# Shaping a minibinder against a GFA family protein

The target is a GFA family protein from a Marinimicrobia bacterium, possibly a single domain of it.

Target sequence: MEGGCLCGKIRFTSSVEPKSVVNCHCNNCKRSVGAAYITWAVFQKDCISFNITPPTHTAPNRAVRTFCDTCGTSIAYWHPNRESVIDITVGCLDDPEKCPPERNIWTKKRLSWIEDPGDIPDHLIYP

Starting binder sequence: GRERRRRLMEQLASPEGQALFELHKRGFKARNRAEEMYVFWSAVEDVAEDEGVELDYDALEAIVKAHPTIDEALPAYIAWLGRQ

Predicted structure:
């Protein structure tokens, strides 16, 4: 699998398929991406390779978010306490149609006007 | 400040806060100590967001590391909040 930012400066490859694909409705995800929710493809972290080390923001809770500093694309999320995985925004994949979400998480924070198309499970927080 | 931290302490100690903590634990199913800390973080952040409290992540880390389980860390964190 391959993907990258809007301007093409930052590219990544995965040697494997994602472990899971989820819609996250939590407030941190919404604010950090500027979206009503975000679809994450969750990959094994050591199987992701970037062409260049992307810029990062480290939050007070130590979550790390990566982005392109040229075009602003939000690319990835990881946390040192979840070191085995890295979450990639599905919109960064070259073929996002291969990664339909399989569940909604943090639905306790879902905006009331979001219509959930399809019949995938809702979880108040996890899994 | 001090009022918001007291409310966080009270909410974490309440039956509702304890149930929320259990919901995070059962949902995430942590596989190691690092992921247990992530779950503890997640549950405390959930309550703190509703109370408008900024968390001291160094204190959270120290308390989790001082206890063999996050079940034991929670009452210690609540006690720590009460001393602040």
């Amino acid at each position: 699998m391959e993907g990258g930012c809007l301007c093409g400066k930052i590219r990544f490859t995965s040697s494997v398929e994602p472990k899971s694909v989820v819609n996250c409705h939590c407030n941190n995800c919404k604010r950090s991406v500027g979206a009503a929710y975000i679809t994450w493809a969750v990959f094994q972290k050591d199987c992701i390779s970037f062409n260049i080390t992307p810029p990062t923001h480290t939050a007070p809770n130590r979550a790390v978010r990566t982005f392109c500093d040229t075009c602003g694309t939000s690319i990835a999320y990881w946390h040192p306490n979840r070191e085995s995985v890295i979450d990639i925004t599905v919109g960064c994949l070259d073929d996002p149609e291969k990664c339909p979400p399989e569940r909604n998480i943090w639905t306790k924070k879902r905006l009331s006007w979001i219509e959930d198309p399809g019949d995938i499970p809702d979880h108040l927080i996890y899994p | 400040g001090r009022e918001r931290r007291r409310r966080l302490m009270e909410q974490l100690a309440s039956p509702e806060g304890q149930a929320l903590f259990e919901l995070h634990k059962r949902g995430f199913k942590a596989r190691n100590r690092a992921e247990e800390m992530y779950v503890f973080w997640s549950a405390v952040e959930d309550v703190a967001e509703d109370e408008g409290v900024e968390l001291d992540y160094d204190a959270l880390e120290a308390i989790v590391k001082a206890h063999p389980t996050i079940d034991e860390a929670l009452p210690a964190y609540i006690a720590w909040l009460g001393r602040q």

All structures and binding outcomes here come from computation, and none has been measured.

## Candidate 1

The combination p.Leu20Val/p.His24Met/p.Glu49His is predicted to be severely damaging. On binder helix 2, Val20 stays at the fringe of the interface, as leucine did, while Met24 keeps the histidine's contacts with target Trp106 and Ile125 and adds Tyr126. On helix 3, His49 still hydrogen-bonds to target Asn27 but lacks the negative charge for glutamate's salt bridge with target Lys109. That loss is a plausible cause, although binder Ser42 also loses its hydrogen bond to target Tyr126. The starting design remains the parent.

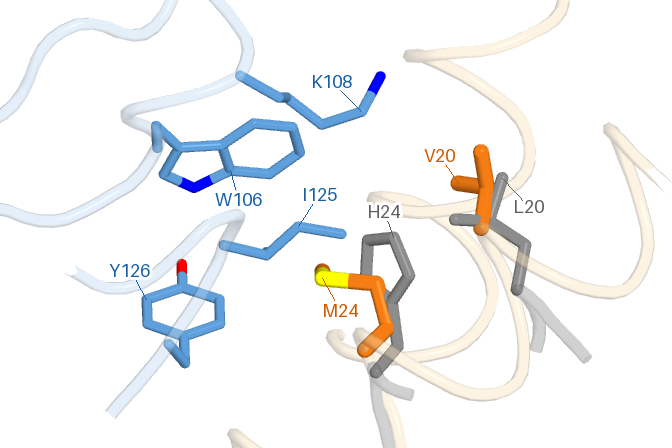
Close-up of p.His24Met/p.Leu20Val by target Trp106, Lys108, Ile125 and Tyr126, with old side chains gray, new ones orange and target residues blue. Only one of the repeated predictions is pictured each time, with dashes for its possible hydrogen bonds; the text counts only contacts that most of the models share.

## Candidate 2

With p.Asp46Glu/p.Tyr57Phe/p.Asp58Glu, the predicted effect is damaging, and the parent stays. Glu46, on binder helix 3, preserves the contact with target Trp106 and the salt bridge to Lys108, and also reaches Lys109. On helix 4, Phe57 lies against target Pro60 and Asn61 just as tyrosine did. The clearest loss is next door, where Glu58 fails to keep aspartate's salt bridge to target Arg62. The charge is the same, so the extra methylene may put the carboxylate out of position.

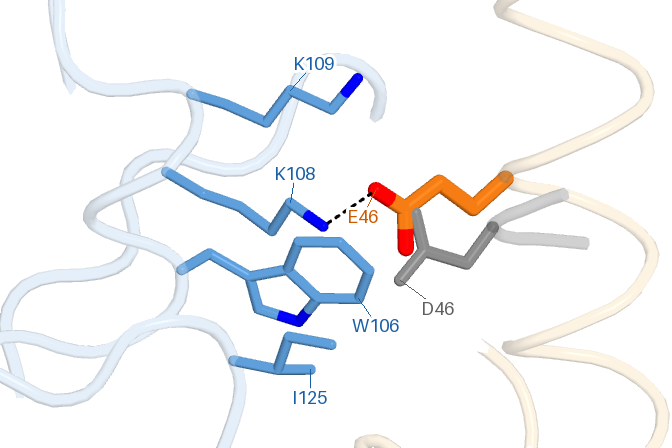
The p.Asp46Glu change with target Trp106, Lys108, Lys109 and Ile125.

## Candidate 3

The set p.Gly27Ser/p.Ala34Ser/p.Trp41Phe is predicted to be advantageous. On binder helix 2, Ser27 rests against target Tyr126, which glycine only grazed. On helix 3, Ser34 turns alanine's simple contact with target Asn81 into a hydrogen bond, a natural pairing of hydroxyl and amide. The smaller ring of Phe41 keeps tryptophan's contact with target Asn61 but gives up Arg62. The serines may improve the fit while adding little bulk, though no change is tested alone. All three are carried into the new parent.

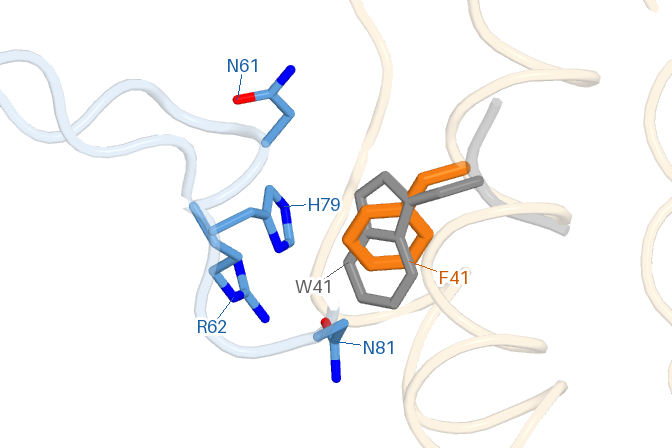
The p.Trp41Phe change among target Asn61, Arg62, His79 and Asn81.

## Candidate 4

Prediction marks p.Phe28Leu/p.Glu35Gln/p.Tyr57His as strongly damaging, so it is dropped. On binder helix 2, Leu28 still meets target Tyr126 but loses Arg82, whose flat guanidinium group may prefer an aromatic neighbor. Position 35, on helix 3, only brushes target Asn81 before and after. His57 retains tyrosine's contacts with target Pro60 and Asn61, though with a smaller, more polar ring. Binder Met37, Phe41 and Ser42 also lose contacts, suggesting a disturbance along helix 3.

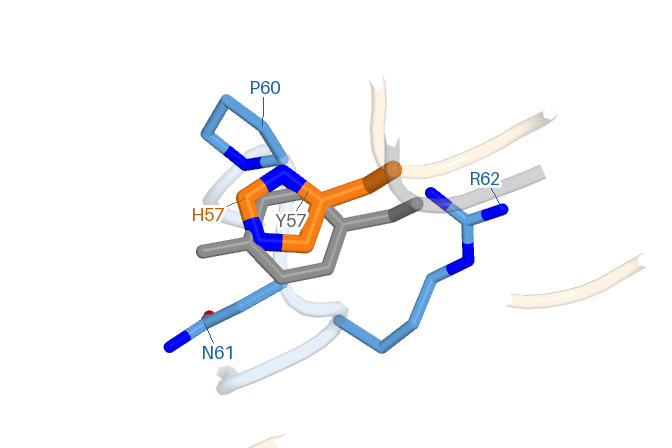
The p.Tyr57His change beside target Pro60, Asn61 and Arg62.

## Candidate 5

For p.Tyr38Ala/p.Glu45Tyr/p.Tyr57Phe, the prediction is heavily damaging. The binder can no longer be placed reliably, so only the parent's contacts offer clues. There, Tyr38 on binder helix 3 hydrogen-bonds to target Tyr77 and nestles against His79, Asn81 and Arg82, a span that alanine cannot cover. Binder Glu45 hydrogen-bonds to target Asn61, and a bulky tyrosine may fit that polar site poorly. Either change looks more disruptive than removing the hydroxyl at position 57. The parent is retained.

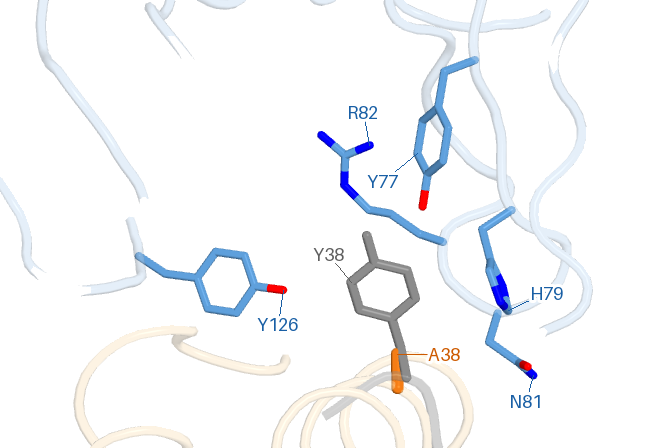
The p.Tyr38Ala variant laid onto the parent's pose, with target Tyr77, His79, Asn81, Arg82 and Tyr126.

## Candidate 6

The changes p.Arg31Ile/p.Glu49Tyr/p.Asp50Asn are predicted to be very damaging and are not kept. In the binder loop before helix 3, Ile31 loses arginine's faint contact with target Ser84. Tyr49 preserves a hydrogen bond to target Asn27, but neither it nor Asn50 can form the salt bridges that the original acids made with target Lys109. Leaving that lysine without these partners probably contributes to the drop.

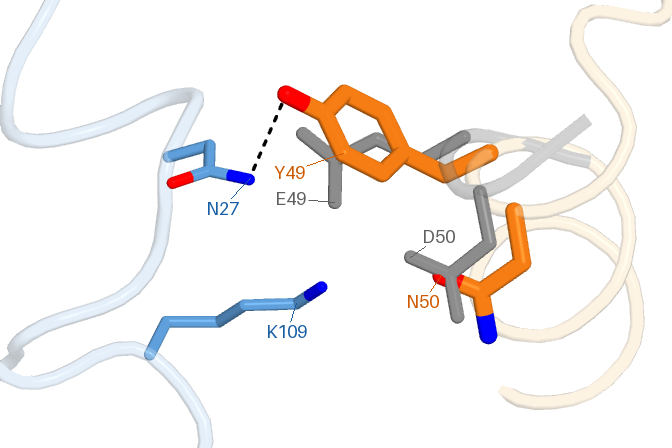
The p.Glu49Tyr/p.Asp50Asn changes facing target Asn27 and Lys109.

## Candidate 7

Shortening side chains through p.His24Ser/p.Glu45Asp/p.Glu61Asp is predicted to be damaging. Binder Ser24 loses the histidine's contact with target Trp106 and only skims Ile125 and Tyr126. Asp45 keeps a hydrogen bond to target Asn61 but fits against it less closely, while Asp61, on binder helix 4, maintains the salt bridge to target Arg62. Since these polar links survive, reduced packing is the likelier explanation. The parent is unchanged.

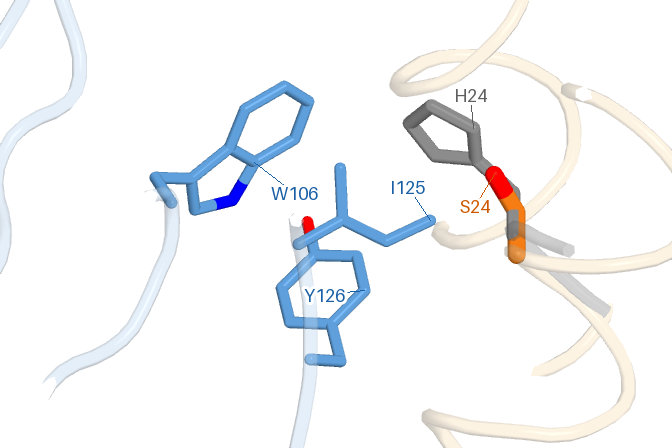
The p.His24Ser change near target Trp106, Ile125 and Tyr126.

## Candidate 8

The pair p.Ser34His/p.Glu61Val is predicted to be severely damaging, and it is set aside. No dependable model of the complex emerges. In the parent, binder Ser34 hydrogen-bonds to Asn81 in a target loop, where an imidazole ring may be too large. Valine at binder position 61 cannot replace glutamate's salt bridge to target Arg62, and its branched side chain is less suited to a helix. These possibilities cannot be separated here.

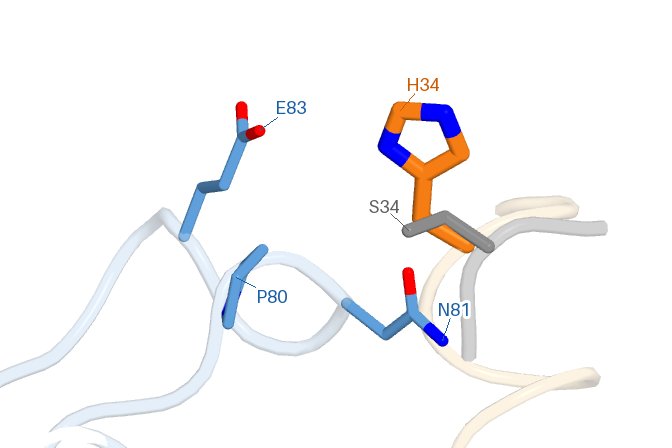
The p.Ser34His change next to target Pro80, Asn81 and Glu83.

## Candidate 9

A strongly damaging effect is predicted for p.Met37Leu/p.Asp46Asn/p.Tyr57Val. On binder helix 3, Leu37 touches target Asn81 as methionine did. Asn46 stays against target Trp106 but, being neutral, forfeits the salt bridge to Lys108. Val57 keeps target Pro60 and trades Asn61 for Arg62. The missing charge and the missing aromatic ring are both reasonable suspects, and the parent stands.

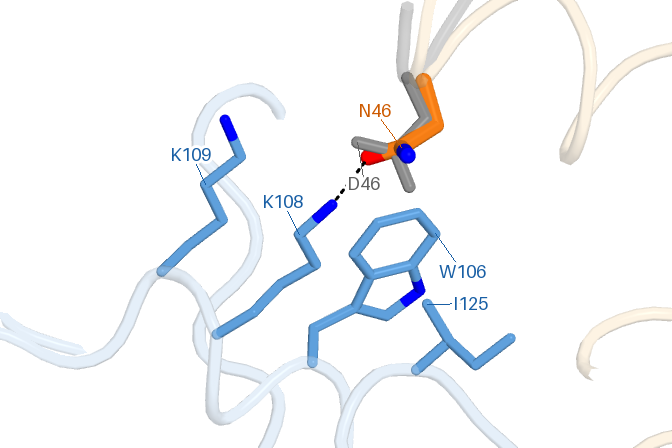
The p.Asp46Asn change with target Trp106, Lys108, Lys109 and Ile125.

## Candidate 10

Together, p.Phe28Met/p.Ser42Ala are predicted to be damaging and go no further. Binder Met28 holds on to target Arg82 but loses Tyr126, the reverse of leucine in candidate 4. Phenylalanine thus seems better shaped to span both. On helix 3, Ala42 loses serine's hydrogen bond to target Tyr126 and makes no lasting contact in return, so both changes withdraw from the same tyrosine.

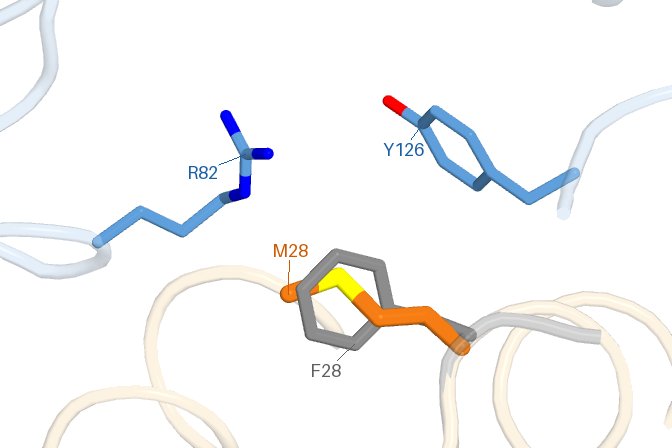
The p.Phe28Met change by target Arg82 and Tyr126.

## Candidate 11

The prediction for p.Gln11Arg/p.Tyr57Phe is advantageous, and this candidate becomes the parent. Position 11, on binder helix 1, has no persistent target contact with either residue. Phe57 keeps tyrosine's contacts with target Pro60 and Asn61, so the hydroxyl appears dispensable. Binder Glu45 gains a hydrogen bond to target Asn28, but the contacts at the changed positions do not explain the improvement. The result does suggest that the setbacks in candidates 2 and 5 came from the changes accompanying Phe57.

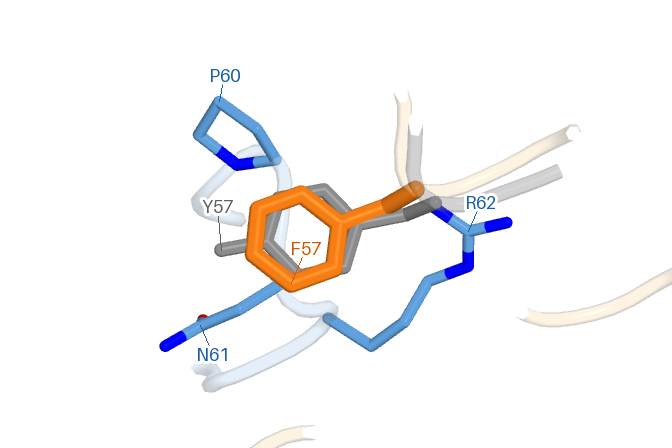
The p.Tyr57Phe change beside target Pro60, Asn61 and Arg62.

## Candidate 12

The trio p.Glu45Phe/p.Glu49Asp/p.Asp50Glu is predicted to be highly damaging, leaving the parent in place. Binder Phe45 leans on target Asn28, but its ring cannot reproduce glutamate's hydrogen bonds to Asn28 and Asn61. Asp49 keeps the hydrogen bond to target Asn27 and the salt bridge to Lys109, with less packing, while Glu50 switches its salt bridge from target Lys109 to Lys108. Both acids still find partners, which points toward the loss of polarity at position 45.

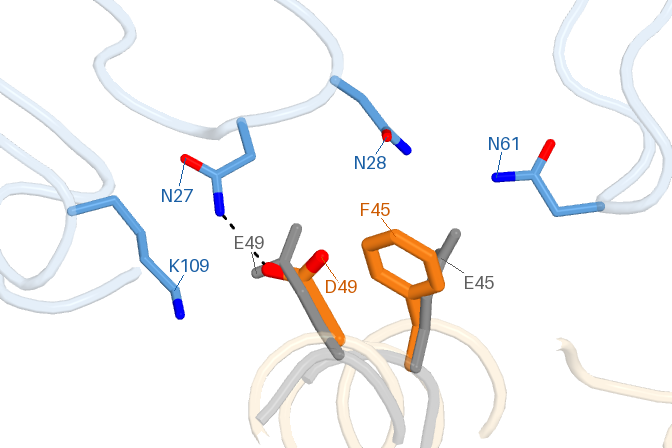
The p.Glu49Asp/p.Glu45Phe changes with target Asn27, Asn28, Asn61 and Lys109.

## Candidate 13

Introducing p.Ser42Met/p.Ala62Arg/p.Gly82Ala is predicted to be advantageous. Binder Met42 gives up serine's hydrogen bond to target Tyr126 and lies against Asn61 instead. Neighboring Phe41 moves from target Asn61 to His79, and binder Leu23 gains contact with target Leu124. Methionine's reach may compensate for the lost bond in a way that alanine could not in candidate 10.

Binder positions 62, on helix 4, and 82, on helix 5, have no stable target contact before or after. They could still matter, since alanine, for instance, generally stabilizes a helix better than glycine. All three changes pass into the new parent.

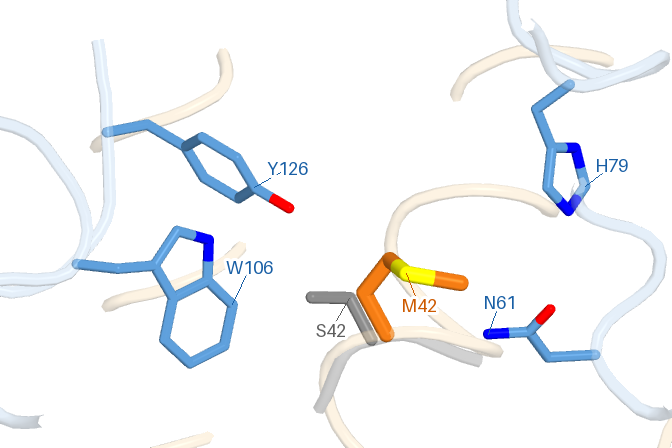
The p.Ser42Met change among target Asn61, His79, Trp106 and Tyr126.

## Candidate 14

With p.Tyr38Phe/p.Glu49Arg/p.Asp58Trp, the expected effect is severely damaging. Binder Phe38 preserves the ring's contacts with target His79, Asn81 and Arg82 but has no hydroxyl for Tyr77. Arg49 still touches target Asn27 and now hydrogen-bonds to Asn28, yet it replaces the acid that paired with Lys109 with a positive charge. Trp58 exchanges the salt bridge to target Arg62 for a glancing contact. Each change removes a polar interaction, so the cost may be shared. None is adopted.

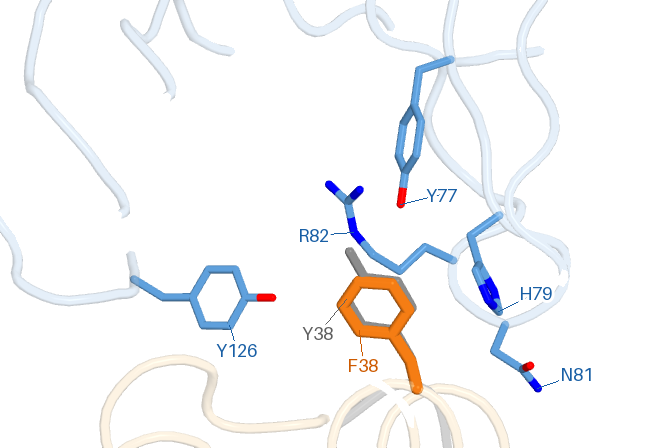
The p.Tyr38Phe change with target Tyr77, His79, Asn81, Arg82 and Tyr126.

## Candidate 15

The combination p.His24Phe/p.Ser34Asn/p.Tyr38Asn is predicted to be strongly damaging and is discarded. Binder Phe24 meets target Trp106 and Ile125 much as histidine did. Asn34 touches target Asn81 without serine's hydrogen bonds, and Asn38 retains only Asn81, losing target Tyr77, His79 and Arg82. Binder Arg31, Phe41 and Met42 also lose contacts. The pattern suggests that a small hydroxyl at 34 and a large ring at 38 help seat this part of the binder.

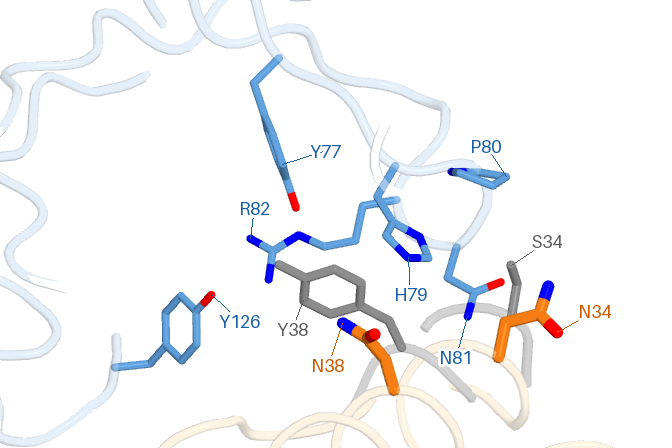
The p.Tyr38Asn/p.Ser34Asn changes with target Tyr77, His79, Pro80, Asn81, Arg82 and Tyr126.

## Candidate 16

For p.Leu23Phe/p.Met37Phe/p.Glu45His, the predicted outcome is very damaging, and the parent is kept. On binder helix 2, Phe23 retains leucine's contact with target Ile125 but loses Leu124. Position 37 remains marginal to target Asn81. His45 loses glutamate's hydrogen bonds to target Asn28 and Asn61 and scarcely reaches Asn28. As in candidates 5 and 12, a ring at position 45 accompanies a large setback, perhaps because these amides pair better with a flexible carboxylate.

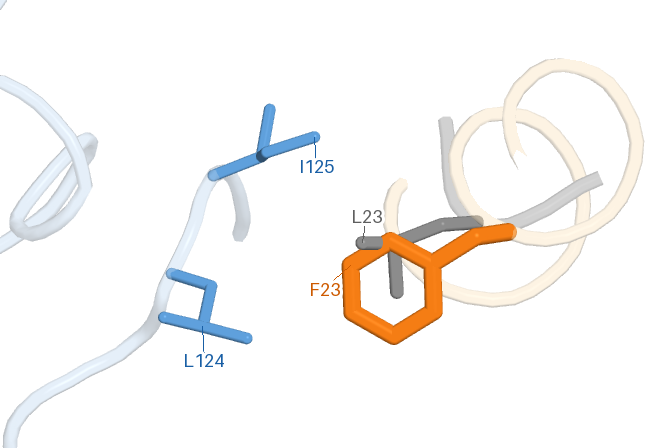
The p.Leu23Phe change beside target Leu124 and Ile125.

## The final design

The best design is candidate 13, which carries p.Gln11Arg/p.Gly27Ser/p.Ala34Ser/p.Trp41Phe/p.Ser42Met/p.Tyr57Phe/p.Ala62Arg/p.Gly82Ala. Its interface is modelled with confidence, and it is predicted to bind far better than the starting design.

Final binder sequence: GRERRRRLMERLASPEGQALFELHKRSFKARNRSEEMYVFFMAVEDVAEDEGVELDFDALERIVKAHPTIDEALPAYIAWLARQ

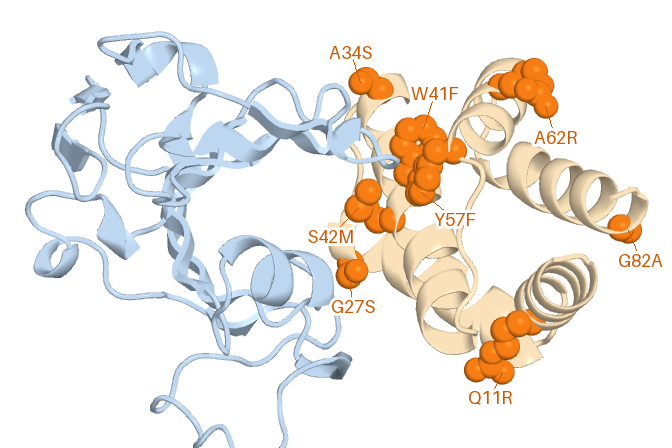
The whole final complex, with the target pale blue, the binder pale orange and side chains that differ from the start as orange spheres.

## What this target wants from a binder

Because the changes come in groups, preferences at single positions are inferences. On binder helix 2, the predictions favor Leu23 and His24 against the hydrophobic patch of target Trp106, Leu124 and Ile125, with Ser27 against target Tyr126 and an aromatic Phe28 spanning target Tyr126 and Arg82.

On binder helix 3, they favor a small hydrogen-bonding Ser34 at target Asn81 and a Tyr38 whose ring meets the target's His79–Arg82 loop while its hydroxyl reaches Tyr77. Binder Phe41 and Met42 add packing at target His79 and Asn61, respectively. On helix 4, a phenylalanine ring at 57 suffices for target Pro60 and Asn61.

The predictions also favor keeping the binder's acids: Glu45 for target Asn28 and Asn61; Asp46, Glu49 and Asp50 for target Lys108 and Lys109; and Asp58 and Glu61 for target Arg62. They weigh against neutralizing or reversing those charges, lengthening the acid at 58, placing rings at 45, enlarging Ser34, or stripping the rings from 24, 28, 38 and 57.